Researcher: The binder covers one face of a helix, plus nearby loops, on a bacterial histidine kinase, possibly a single domain of it.

The target sequence is: MSINAPILLFEPDSAVRASLKFSLELEAFNVVLAENGDGDPAVAACLVIDQRFREGDGLAFLADLRSSGCATPAILLATNPTRRLRERALAAGAVLVEKPLLGNALSQALRAILGRAEAA

The starting minibinder, 79 residues long, is: SAYSDKELLEIFDALLAELQRLLGEPDLARAQERIQKLVDAMERVRDANGPGSPLALELLRRSRAAARRVRRILGLPNQ

Predicted starting complex, target first:
């Protein structure tokens, strides 16, 4: 609904967080650094959550948001994801994007999610 | 300062990765616009750290040099 609804980034590593914000803003995304509770997940365009967020369990964090009624689309960032992590992400409805982000895989996933929402 | 040295280096790595991706960009007008946006963004990163950040200044210099190399490879005018 918001014209410029933000992407909320839940990335605990400050350097990775800085580089992701830099890269996403180059693609004209509105990025809010949400690791400390800034931003409102319920009205965000998408949540980008690192697998290690909240002491190493980003999917548990997503589950907590879902239990509170948050339906916002989510992307999970993971390094060398195991088959089990892939299965957990799928079951949680999160789109898995692998690190390192050497292509434009994250921006492609975001555009797919946002384009799908616009088409509806 | 707004960015630590580790943050500056990660931002620079992201800039280099995007420049390398642009070597495969078929739309040369879009590539030129993106290269300029990258340099402009790095200038803002340097500005956020202020004039007393030697690393931010050096990384901006290296970003400009990398942008010139990519433009040269693509046959684009340098700035």

Modeller: All structures and outcomes here come from computation, and none has been checked by experiment.

Researcher: Binder I11, in helix 1, rests against target A18 and F22. What does I11E do?

Modeller: Predicted affinity decreases sharply, and no reliable binding pose emerges. Burying a charge against these nonpolar residues is probably costly.

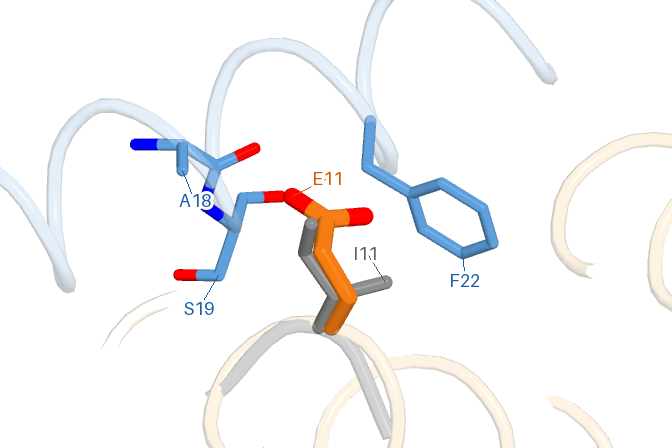
I11E overlaid on the baseline pose, with the old side chain gray, the new one orange, and target A18, S19 and F22 blue. These views use one predicted model apiece and draw its polar contacts as dashes; only those that persist from model to model count as bonds in the text.

Researcher: And L15F, where the helix 1 leucine touches target F22?

Modeller: The modelled interface improves, so this variant becomes the baseline for further substitutions. F15 keeps that contact, and binder M42 now also meets F22. The aromatic ring may fit around it more snugly.

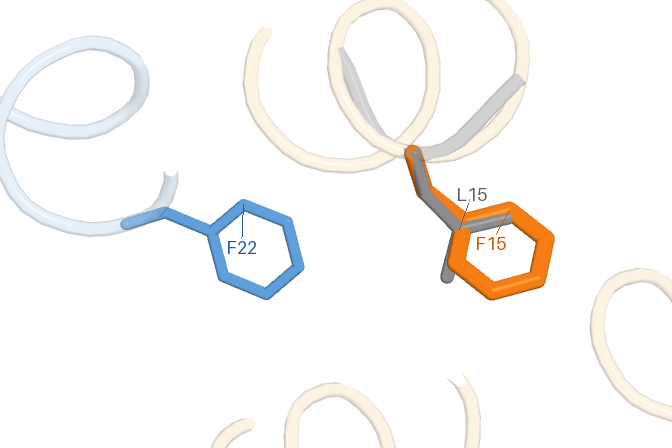
L15F beside target F22.

Researcher: Binder V45 meets the same F22 from helix 2. What about V45Y?

Modeller: The modelled interface deteriorates badly, leaving no dependable pose. Tyrosine is probably too bulky for the space valine fills.

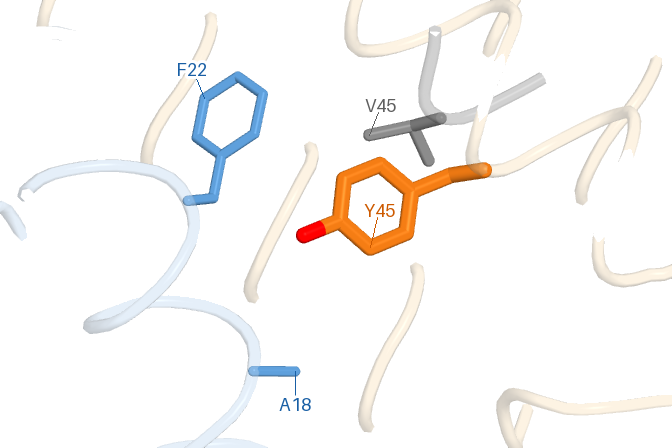
V45Y with target A18 and F22.

Researcher: Binder E33, in helix 2, has no lasting contact with the target. How does E33R fare?

Modeller: Predicted affinity is higher, and R33 is carried forward. It makes no lasting contact either, and binder R21 stops touching target G103, so the contacts do not explain the gain.

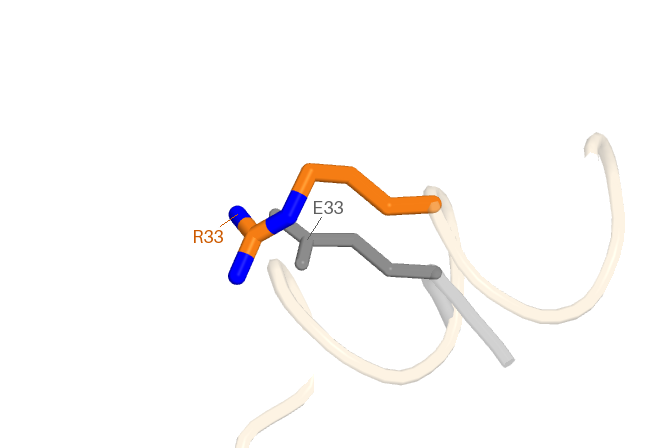
E33R, with no target residue near enough to draw.

Researcher: What if I11K puts a positive charge in place of the isoleucine against target A18 and F22?

Modeller: Predicted affinity is far lower, and the binder cannot be placed with confidence. Both charges fare badly, suggesting that this patch needs a nonpolar partner.

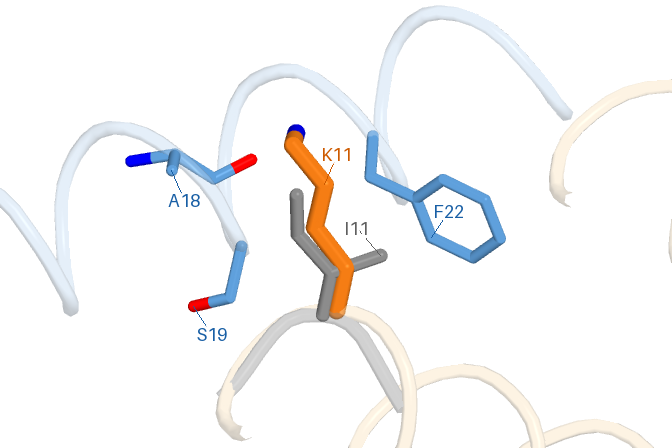
I11K overlaid on the baseline pose, with target A18, S19 and F22.

Researcher: In helix 1, E7 hydrogen-bonds to target S14 and lies against S14, A15 and A18. What follows from E7R?

Modeller: A large decrease in predicted affinity, with no trustworthy pose. Glutamate can accept a hydrogen bond from serine, and its charge suits the start of a helix, where S14 sits. Arginine likely forfeits both advantages.

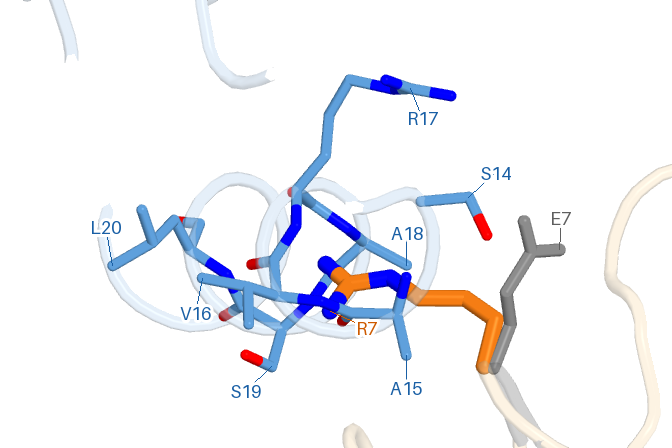
E7R overlaid on the baseline pose, with target S14 through L20.

Researcher: Binder R34, in helix 2, forms a salt bridge with target E27 and a hydrogen bond to the L26 backbone. What does R34N do?

Modeller: The modelled interface deteriorates. N34 holds no steady contact, although binder R21 regains target G103. Asparagine seems too short to reach arginine's partners.

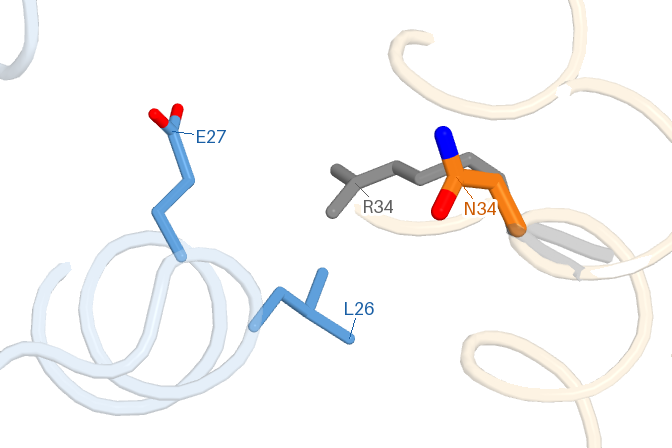
R34N with target L26 and E27.

Researcher: A turn along, L38 presses on target F22 and L26. What happens with L38A?

Modeller: Predicted affinity increases, and A38 joins the baseline. It touches only L26, while binder E18 gains contact with target L26 and binder R21 with target G103. A smaller side chain may let the helices settle closer to the target.

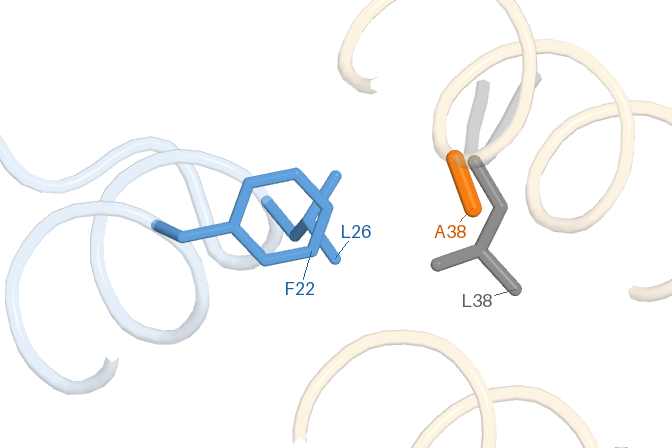
L38A with target F22 and L26.

Researcher: In this baseline, K6 of helix 1 leans on target A15. How about K6M?

Modeller: Predicted affinity is essentially unchanged, so K6 stays. Methionine only grazes A15, suggesting that this contact contributes little.

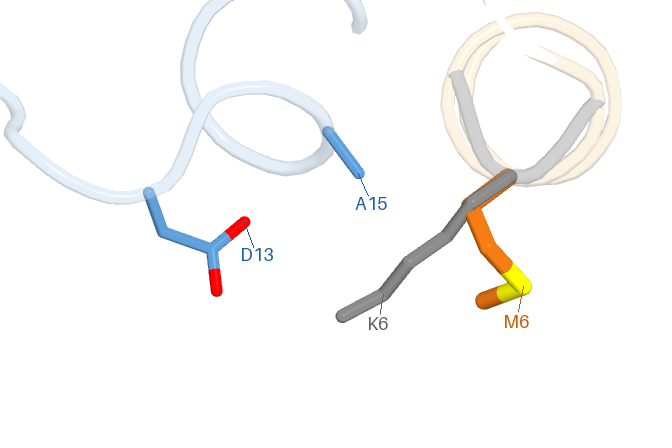
K6M with target D13 and A15.

Researcher: Y3, in a binder loop, lies against target A18. What does Y3R give?

Modeller: Much lower predicted affinity, and no well-defined pose. The flat ring probably covers alanine's methyl group in a way that flexible, charged arginine cannot.

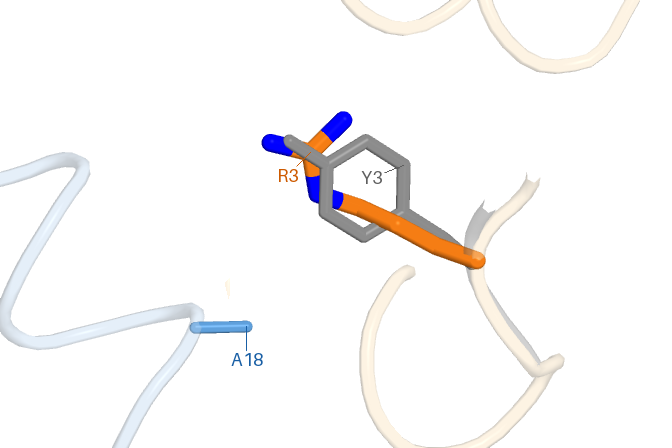
Y3R overlaid on the baseline pose, with target A18.

Researcher: And F15I, replacing the binder ring that meets target F22?

Modeller: The modelled interface deteriorates severely, and the binder's placement becomes uncertain. Since leucine is tolerated and phenylalanine preferred, shape appears to matter. Isoleucine branches near the backbone, which may spoil the fit.

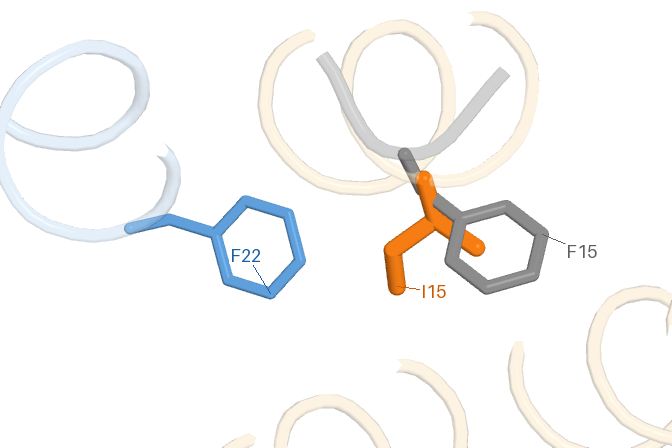
F15I beside target F22.

Researcher: R21, in helix 1, touches the target loop at G103 and N104 and hydrogen-bonds to the G103 backbone. What about R21S?

Modeller: Predicted affinity decreases. S21 has no persistent contact, and binder R34 loses its hydrogen bond to target L26. Serine presumably cannot span the gap to the loop.

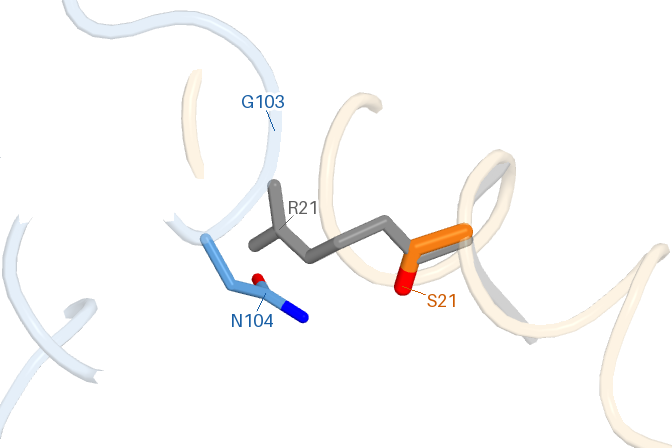
R21S with target G103 and N104.

Researcher: The baseline's R34 still bonds to target E27 and the L26 backbone. How does R34N fare with A38 present?

Modeller: Again, predicted affinity is lower. N34 finds no steady partner, binder R21 loses its packing against target G103, and binder R30 loses its salt bridge to target E118 and its hydrogen bond to the A119 backbone. The substitution seems to loosen neighboring contacts too.

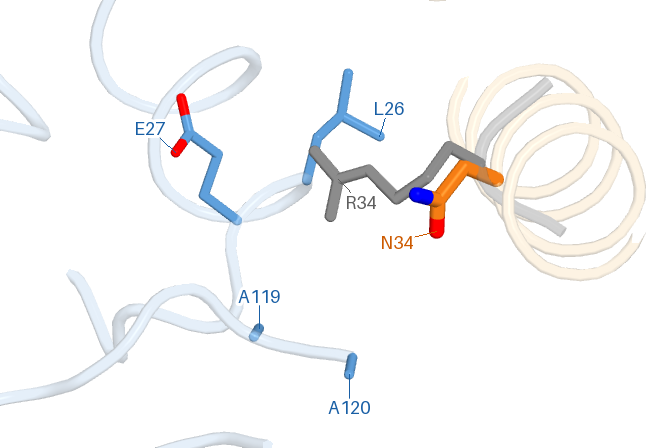
R34N with target L26, E27, A119 and A120.

Researcher: What if R34H replaces that same arginine, with its links to target L26 and E27?

Modeller: Predicted affinity stays about level, and the baseline keeps R34. H34 rests on target A119 and hydrogen-bonds to the backbones of A119 and A120. These contacts may offset the lost ones, so a salt bridge here appears replaceable.

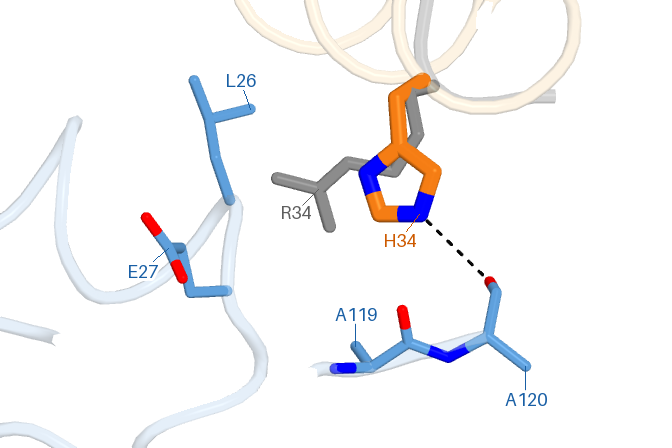
R34H with target L26, E27, A119 and A120.

Researcher: Binder A38 sits against target L26. What does A38Q do?

Modeller: Predicted affinity decreases steeply, with no convincing pose. Glutamine likely pushes a polar amide into a snug nonpolar spot that accepts leucine but favors alanine.

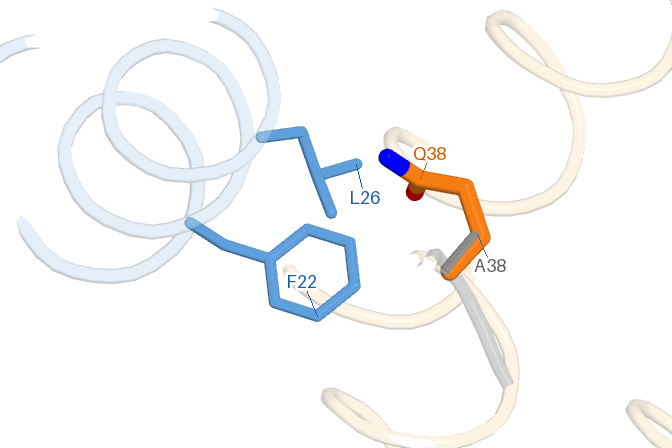
A38Q overlaid on the baseline pose, with target F22 and L26.

Researcher: Binder E18, in helix 1, touches target L26 and lies near the negative charge of E27. How does E18H compare?

Modeller: The modelled interface improves, making this variant the baseline. H18 keeps the L26 contact, and the probable benefit is relief from repulsion between the two glutamates.

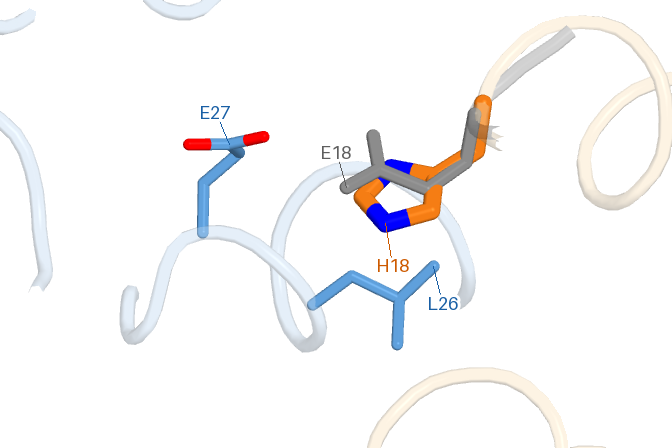
E18H with target L26 and E27.

Researcher: What about I11F, a nonpolar replacement for the isoleucine on target A18 and F22?

Modeller: Predicted affinity is much lower. F11 keeps both contacts and adds target S19. Binder A14 reaches target F22, binder R21 forms a salt bridge with target E27, and binder R34 touches target E118. However, binder Y3 leaves target A18, and binder E7 no longer nestles against target S14 and A18. The larger ring may pry that end of the binder away, so position 11 seems sensitive to size as well as charge.

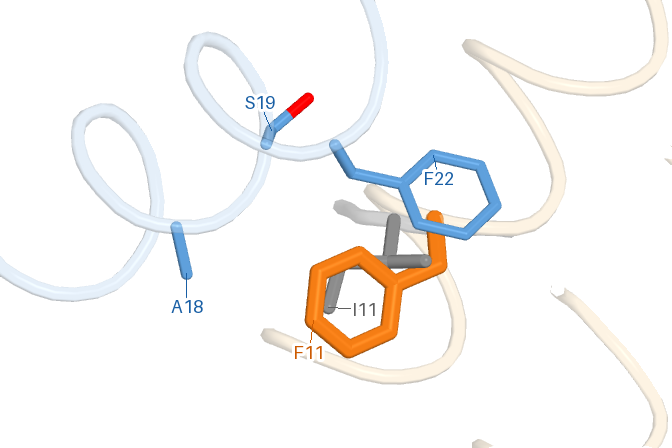
I11F with target A18, S19 and F22.

Researcher: Which design ranks highest overall?

Modeller: The variant combining L15F, E18H, E33R and L38A, whose predicted affinity is far higher than the starting design's and whose interface is modelled with confidence.

Its sequence is: SAYSDKELLEIFDAFLAHLQRLLGEPDLARAQRRIQKAVDAMERVRDANGPGSPLALELLRRSRAAARRVRRILGLPNQ

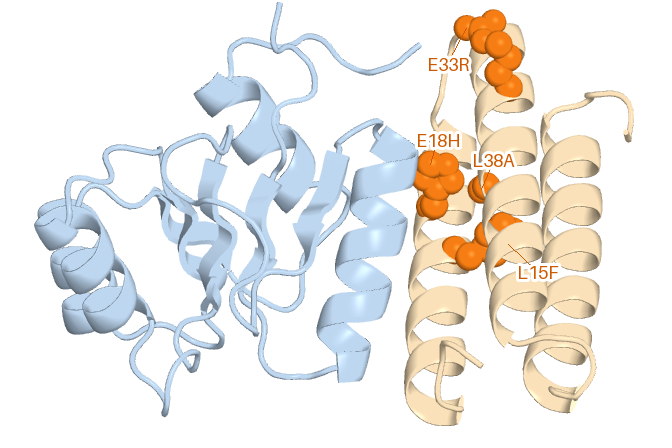
The whole final complex, with the target pale blue, the binder pale orange, and side chains that differ from the start as orange spheres.

Researcher: What does this target want from a binder?

Modeller: The predictions favor a closely fitted nonpolar surface over target A18, F22 and L26. On the binder, that means isoleucine at 11, aromatic rings at 3 and 15, a small alanine at 38 and a compact valine at 45, with A41 and M42 also touching target F22.

Around this core they favor polar side chains that reach a partner: binder E7 to target S14, binder R21 to the target G103 backbone, and arginine or histidine at 34. Near target E27, histidine is preferred to glutamate at binder position 18. Arginine is favored at 33 for unclear reasons, and position 6 accepts lysine or methionine.

They argue against charge or a bulky ring at 11, isoleucine at 15, glutamine at 38, tyrosine at 45, arginine at 3 or 7, and short polar side chains at 21 or 34.